Side-chain replacements in a minibinder against a Crp/Fnr family regulator

The surface covered by the binder ran from the N-terminal helix of the target, a bacterial Crp/Fnr family transcriptional regulator, across neighbouring strands and loops to a patch nearer its C-terminus. The binder, a 77-residue miniprotein, lay against it mainly through its second and third helices.

Target sequence: MIAPPRSSQQEHARAALAKIADLEACSEETLDRFAADGSFRIFKRGESVSSRGGRITTLCVIVNGSIEISMTTEGGRRHVLRYAEGGQLFNMIGILDDGAGIHDAVAHEETVALLIPKVSVLRALDRDPQLSRALLKLFCFRLRGLYDYIAEHTLLPLRARCVRLLLTLVESHGVEGPEGCIIMLKLSQEEFAEMLGRSRQSVNRELRSLENEGLIKTSYSQFVIPDLGRLQSLAGDQPF

Starting binder sequence: NRLRHMRRLFRQFQRAKSRRSAYYYARKLRREFNRFLYDYLGNDRDPSLEEIREFYDIQQAFRKFARERGLLRRRAD

The two are predicted to dock like this:
Amino acid sequence: MIAPPRSSQQEHARAALAKIADLEACSEETLDRFAADGSFRIFKRGESVSSRGGRITTLCVIVNGSIEISMTTEGGRRHVLRYAEGGQLFNMIGILDDGAGIHDAVAHEETVALLIPKVSVLRALDRDPQLSRALLKLFCFRLRGLYDYIAEHTLLPLRARCVRLLLTLVESHGVEGPEGCIIMLKLSQEEFAEMLGRSRQSVNRELRSLENEGLIKTSYSQFVIPDLGRLQSLAGDQPF
Amino acid sequence: NRLRHMRRLFRQFQRAKSRRSAYYYARKLRREFNRFLYDYLGNDRDPSLEEIREFYDIQQAFRKFARERGLLRRRAD
């Protein structure tokens, strides 16, 4: 008996992997093996992909959508560390060090991912030094980002951190409007505070201060920046 | 046909003269990407190899254009 070819889904997986920049340097054989071993999954908004402290069994390659990477403190305060978008991958740490998940990963919107089994990744690492180099470069890049994140959260006052987050949101979701730059991504003040890892009360005080100074305008879940240059001047020293 | 609609939306995105309209078409296009993926991965249709390749070519081109316009974060955001 000849097993049927996995032509449609395997071809889909291989085409998706060819477009992942972090895997660009990998051998064709590695990508072919990942396509053969990988499985597509659809995650609904709010569905858990993996958990902090949980078992990590697959490398998650995001085909389309957005995954919220977060942690929750013992006191129940939630901190959104970043959003992983289509074309990115995550969960490599738990695969590489055979450890537990280091964060929660939840679909921020409906997301299609290609899940590559841990055993397939480990076998490829044994046989393809280009994969090893690719994952090392990605790890270094993310570690540099983590240092910047730590410096911002420990050395910058909360006001400057609020300003920097607003500027980040302008960069990715900002459009010009009649009263200034509109951040099109709807975020409640509670969600904004979660992105900073701080209490709603302390962040709200800073946002009200910024609004009273005319640096922002707020309404239900939307921010408007009347003068982007003024806001930029408050971002604090260049990144650490 | 989803690919035809995607091509139309991508052209509208490329031609957008304001950041607001570019953002609008980018959002619409991202939803069409998911609908295409749903149709095929949910076994509603079996796409040809040509359709699969075109879908991922459009998606890659969209990401490049969106990044150049500041509508998509750089890789480690």

All structures and effects were computed, with a predicted interface rather than an experiment deciding each outcome. Each round was compared with the baseline, the best design up to that point. Replacements always refer to the binder, and target residues are marked as such.

Round 1 combined R20->F, R30->F and I52->Q. In the second helix, R20 had rested on target V175 and the R30 backbone had hydrogen-bonded to target N64, while I52 in the third helix lay against target H12. The variant was predicted to bind far worse and was dropped. No reliable pose emerged, so the fault could not be assigned among these separate sites.

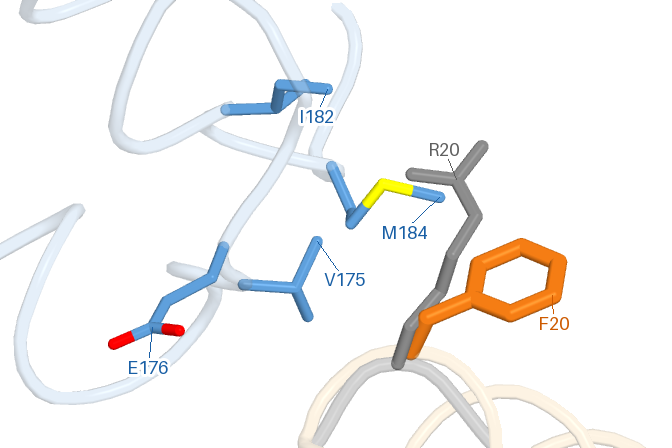
R20->F overlaid on the baseline pose near target V175, E176, I182 and M184, with the old side chain gray, the new one orange and target residues blue. These views use one predicted model apiece and draw its polar contacts as dashes; the text follows the consensus of the predictions, so the two can differ.

Round 2 introduced Y23->Q, Y56->M and D57->Q. Y23 had covered target H173, V175 and M184. Y56 had hydrogen-bonded to target H12 amid target A15, A16, K19 and V63, and D57 had formed a salt bridge with that same lysine. The modelled interface deteriorated sharply, and the baseline stood. The binder could not be placed with confidence, plausibly because it had surrendered broad aromatic surfaces and a charge pair at once.

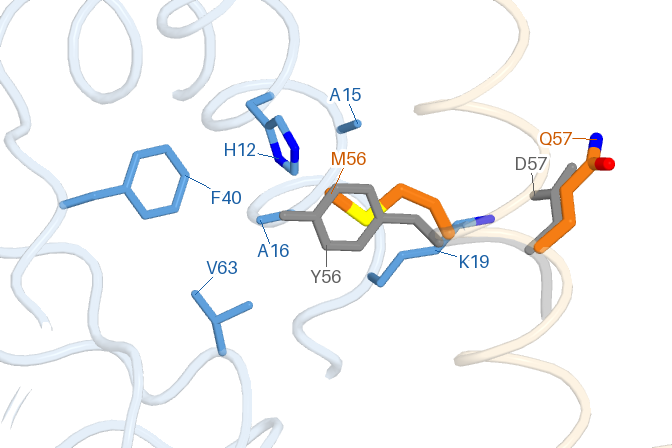
Y56->M and D57->Q overlaid on the baseline pose beside target H12, A15, A16 and K19.

In round 3, A76->R altered a residue of the C-terminal tail that had touched target F141. It was predicted to be tolerated, without gain, and was not kept. The arginine found no lasting partner, suggesting that the alanine contact had mattered little.

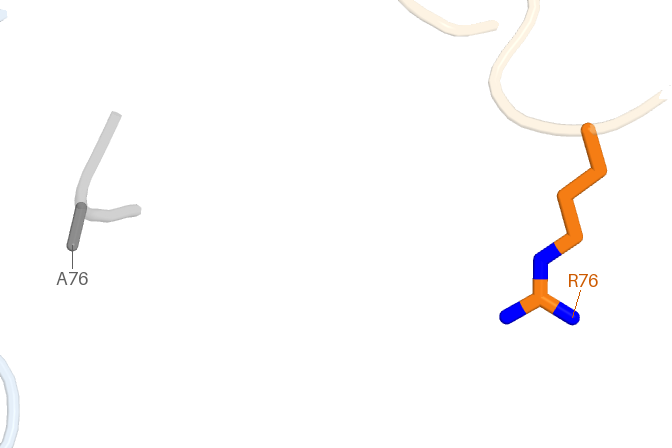
A76->R, with the old binder overlaid on the new pose and no target residue close enough to draw.

Round 4 tested P47->T in the loop between the second and third helices, where the proline had only grazed target S8. The variant outperformed in silico and became the baseline. T47 made no stable contact itself, but binder Q59 gained a hydrogen bond to target N64, and the backbones of binder L72 and R73 bonded to target S172. Removing the rigid proline may have let the binder settle differently.

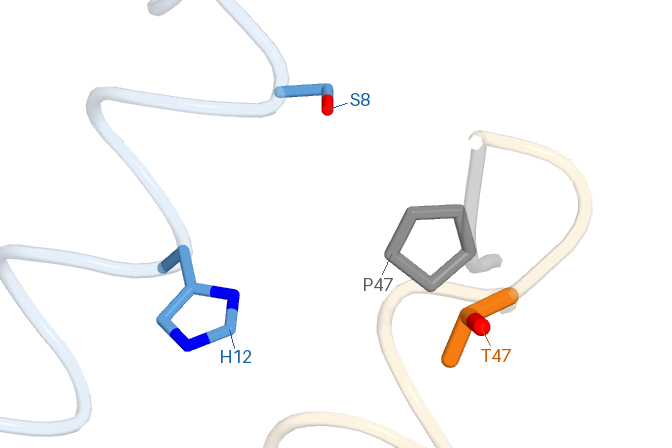
P47->T beside target S8 and H12.

Round 5 made the single replacement Y23->K. The tyrosine had hydrogen-bonded to target H173 and leaned against both that ring and target M184. This was predicted to be severely damaging and was rejected. With no dependable pose, the reason had to be inferred: a flexible, charged lysine is a poor substitute for a flat ring on a largely nonpolar patch. The same reasoning would fit the polar glutamine of round 2.

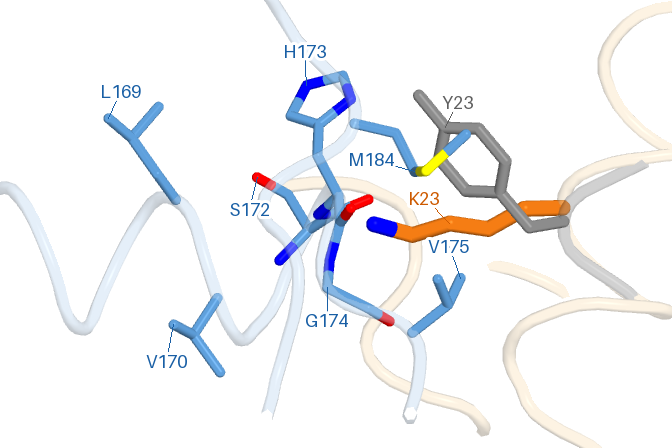
Y23->K overlaid on the baseline pose near target H173, V175 and M184.

Round 6 brought together R30->E, Y40->R and R75->L. R30 had formed salt bridges with target E85 and E109 and bonded to the target G65 backbone. Y40 had bonded to target S8 and lain against target H12, and R75 had bonded to the target M195 backbone. Predicted binding was essentially unchanged, so the baseline remained. The new side chains only brushed the target, while binder L41 reached target H12 and the T47 backbone bonded to target S8. Either these gains compensated, or the lost contacts were worth less than they appeared.

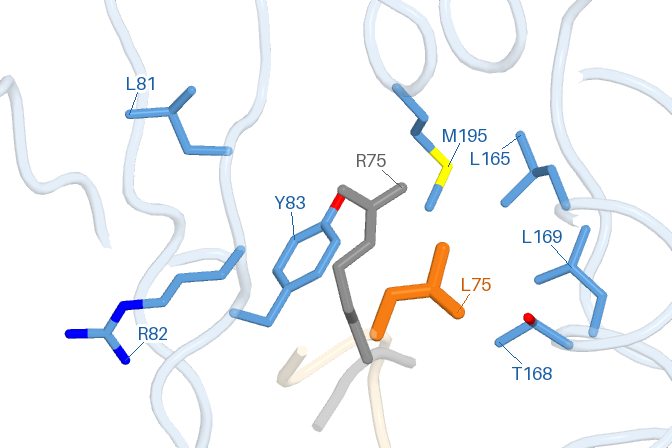
R75->L among target L81, R82, Y83 and M195.

Round 7 returned to A76->R, the alanine now having no persistent contact. The modelled interface held level, and the replacement was set aside. R76 merely skimmed target F141, while binder R74 let go of target H108 and binder R30 of target G65, apparently at little cost.

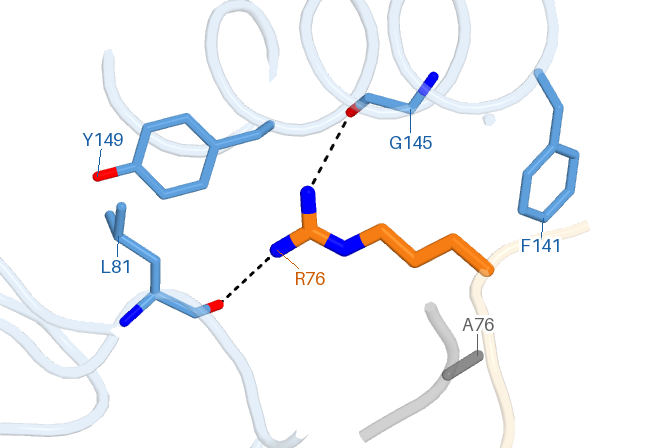
A76->R near target L81, F141, G145 and Y149.

Round 8 comprised Y56->W, L71->H and R74->Y. Y56 had occupied its site beside target H12, L71 had lightly touched target E171 and S172, and R74 had lain along target Y83, H108 and L185, bonding to the histidine. The variant underperformed heavily in silico and was discarded. It yielded no trustworthy pose. The larger tryptophan may have fitted poorly, but the tail replacements could equally have been responsible.

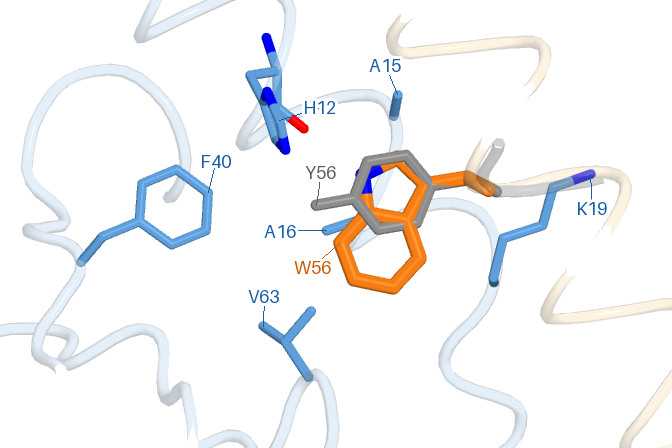
Y56->W overlaid on the baseline pose among target H12, A15, A16, K19 and V63.

In round 9, G70->V replaced the glycine just beyond the third helix, which had shared a backbone hydrogen bond with target S172. Much worse binding was predicted, and the glycine stayed. The pose shifted, with V70 against target G174, V175 and C181. Binder R19 lost its bonds to the backbone of target E171 and G174, and binder R20 left target V175. A side chain here seemed to compete for the patch that the second helix had held.

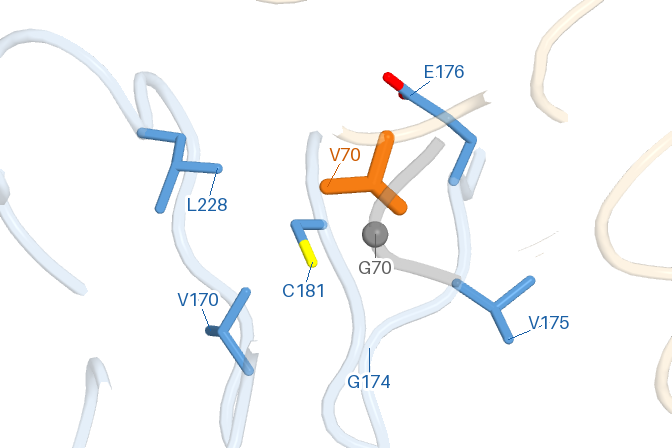
G70->V near target V170, G174, V175 and C181, with the old binder overlaid on the new pose.

Round 10 applied I52->V, D57->N and R69->E, all in the third helix. I52 had contacted target H12, D57 had paired with target K19, and R69 had been in marginal contact with target E171. The set was predicted to be highly damaging and was not adopted. No convincing pose was found. Less nonpolar bulk, a lost salt bridge and a new acid near a target glutamate were all possible causes.

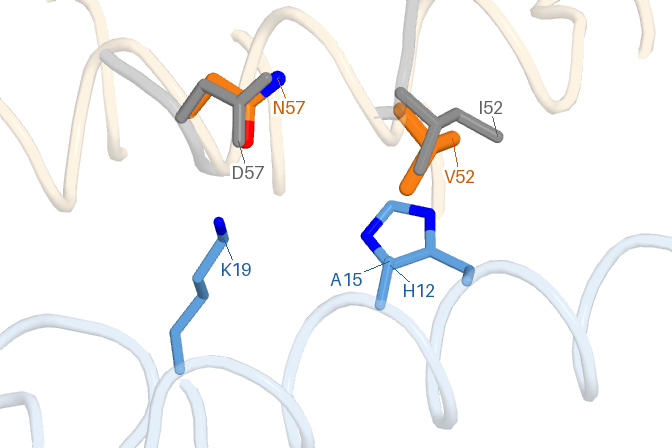
I52->V and D57->N overlaid on the baseline pose beside target H12, A15 and K19.

Round 11 joined Y38->R, N43->G and R75->E. Y38 had rested against target I42, N43 had lacked a regular partner, and R75 had bonded to the target M195 backbone. The modelled interface improved, and all three were carried forward. R38 formed a salt bridge with target E110, and E75 formed one with target R82 while lying against target Y83. G43 stayed out of contact. Better charge matching was a likely explanation, although no replacement was tested alone.

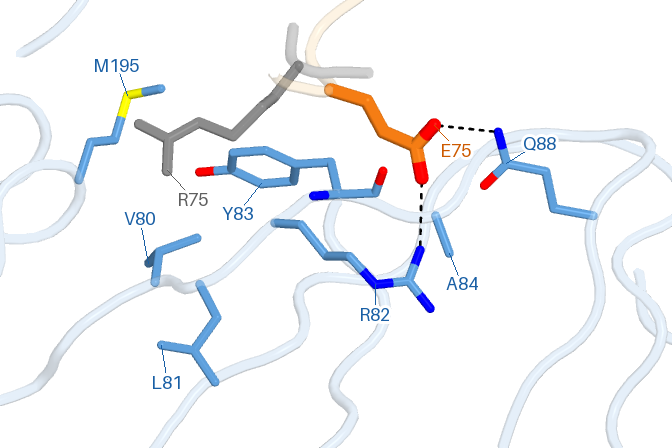
R75->E near target L81, R82, Y83 and M195.

Round 12 combined G42->E, L49->K and A76->R. Neither G42, at the end of the second helix, nor A76 had held a steady contact, whereas L49 had touched target E11. This variant was predicted to bind better and became the baseline. E42 lay against target M1 and I42, K49 kept the contact with target E11, now with a complementary charge, and R76 formed a salt bridge with target E152. Since A76->R had been neutral alone, the gain may have come from the other replacements or from its new context.

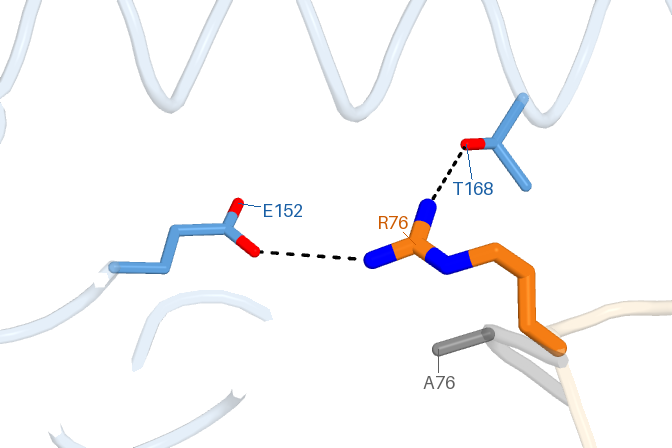
A76->R near target E152 and T168.

Round 13 tried Y40->T, Y56->W and G70->Q. Y40 had spanned target P4, S8 and H12 and bonded to the backbone of target S8 and Q9. Y56 had remained beside target H12, and G70 had been just within reach of target E171 and S172. The modelled interface deteriorated greatly, leaving the baseline in place. W56 preserved most of the tyrosine's contacts, but T40 retained only target H12, and Q70 bonded to the backbone of target V170 and G174. The pose moved and binder R19 and R20 lost their holds, an echo of round 9 that cast suspicion on position 70.

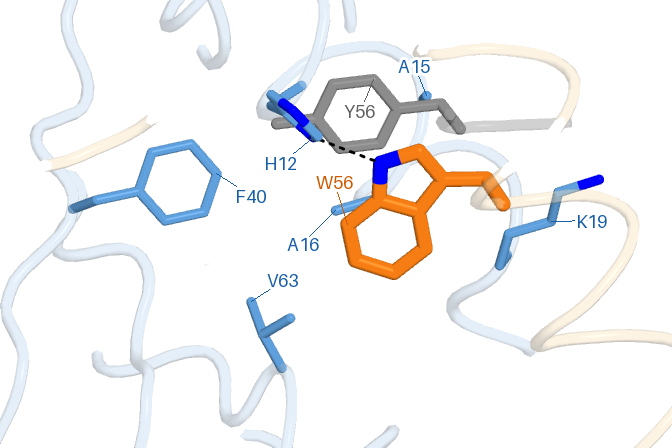
Y56->W among target H12, A15, A16, K19 and V63.

In round 14, R45->I changed a residue of the interhelical loop that had made no sustained contact. It was predicted to be advantageous and was retained. I45 did not engage the target either. Binder T47, Y40 and N34 gained hydrogen bonds to target H12, S8 and E110, respectively, while binder F33 and N34 released target N64. The effect appeared indirect, perhaps through loop shape, and the contacts did not fully explain it.

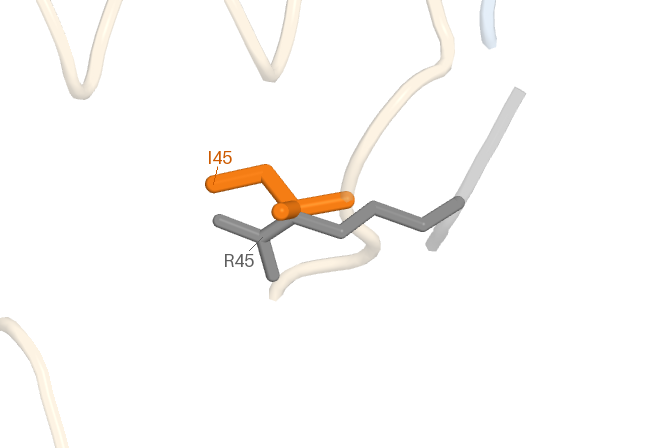
R45->I, with no target residue near enough to draw.

Round 15 examined D77->S at the binder's C-terminus, where the aspartate had faintly touched target R82. The effect was predicted to be neutral, and the aspartate was kept. S77 had no consistent partner, as might be expected of a mobile chain end.

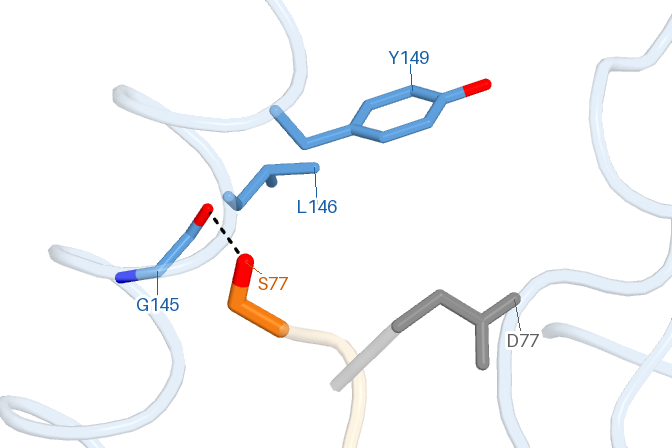
D77->S near target G145, L146 and Y149, with the old binder overlaid on the new pose.

Round 16 made R20->Q, L37->Y and Y40->N in the second helix. R20 had lain on target V175, L37 on target V63 and V112, and Y40 along target P4, S8, Q9 and H12. The variant fell far below the baseline in silico and was abandoned. Q20 scarcely reached the target, N40 kept only target H12, and Y37 added target N64 to the leucine's contacts. Binder Y23 and R30 also lost hydrogen bonds. Shorter side chains and a bulkier residue 37 may have unseated the helix, though the tolerated arginine of round 6 suggested that position 40 did not strictly need tyrosine.

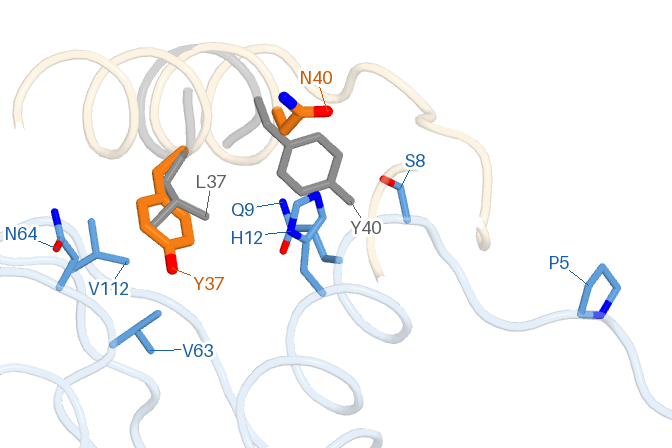
Y40->N and L37->Y near target S8, Q9, H12, V63, N64 and V112.

Round 17 tested N34->S, where the asparagine had hydrogen-bonded to target E110. The replacement was predicted to be tolerated but brought no advantage, and it was not taken up. S34 made the same bond, suggesting that either small polar donor could serve.

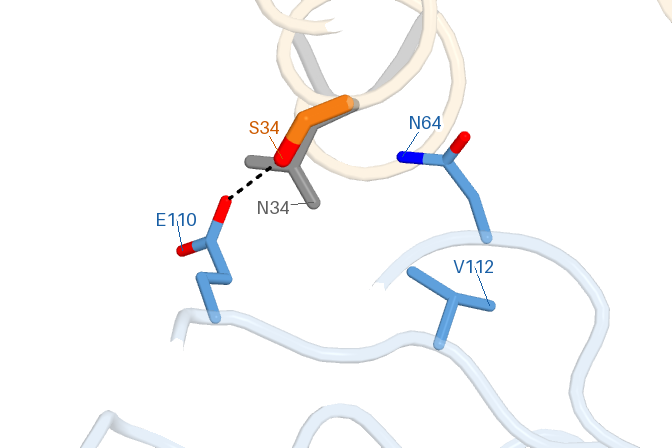
N34->S beside target N64, E110 and V112.

The best design was therefore that of round 14, carrying Y38->R, G42->E, N43->G, R45->I, P47->T, L49->K, R75->E and A76->R. It had a confidently modelled interface and was predicted to bind far better than the starting design.

Final binder sequence: NRLRHMRRLFRQFQRAKSRRSAYYYARKLRREFNRFLRDYLEGDIDTSKEEIREFYDIQQAFRKFARERGLLRRERD

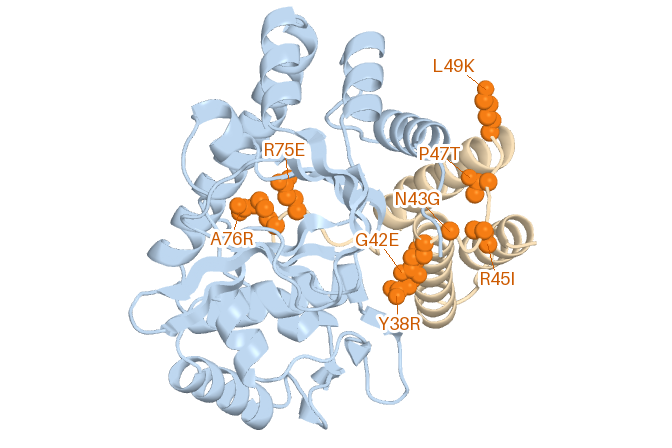
The final complex, with the target pale blue, the binder pale orange and side chains that differ from the start as orange spheres.

Overall, the predictions favored a binder that held both ends of this surface. At target H173 and M184 they favored an aromatic residue at binder position 23, flanked by R19 and R20 near target V175, with glycine at position 70. Lysine at 23 and valine at 70 were each sufficient to cause a large predicted loss. Around target H12 and K19, the best model kept Y40, I52, Y56 and an acidic D57, with L37 against the nearby target valines. Variants that shortened or enlarged these residues mostly fared poorly, although always alongside other replacements.

Between and beside these anchors, the predictions favored a small hydrogen-bond donor at binder position 34 and, on evidence from combined replacements, complementary charges: R38 for target E110, E75 for target R82 and K49 near target E11. They also favored threonine over proline at 47 and isoleucine over arginine at 45 in the connecting loop. The salt bridges of binder R30 appeared dispensable, and single replacements at the tip of the tail offered little.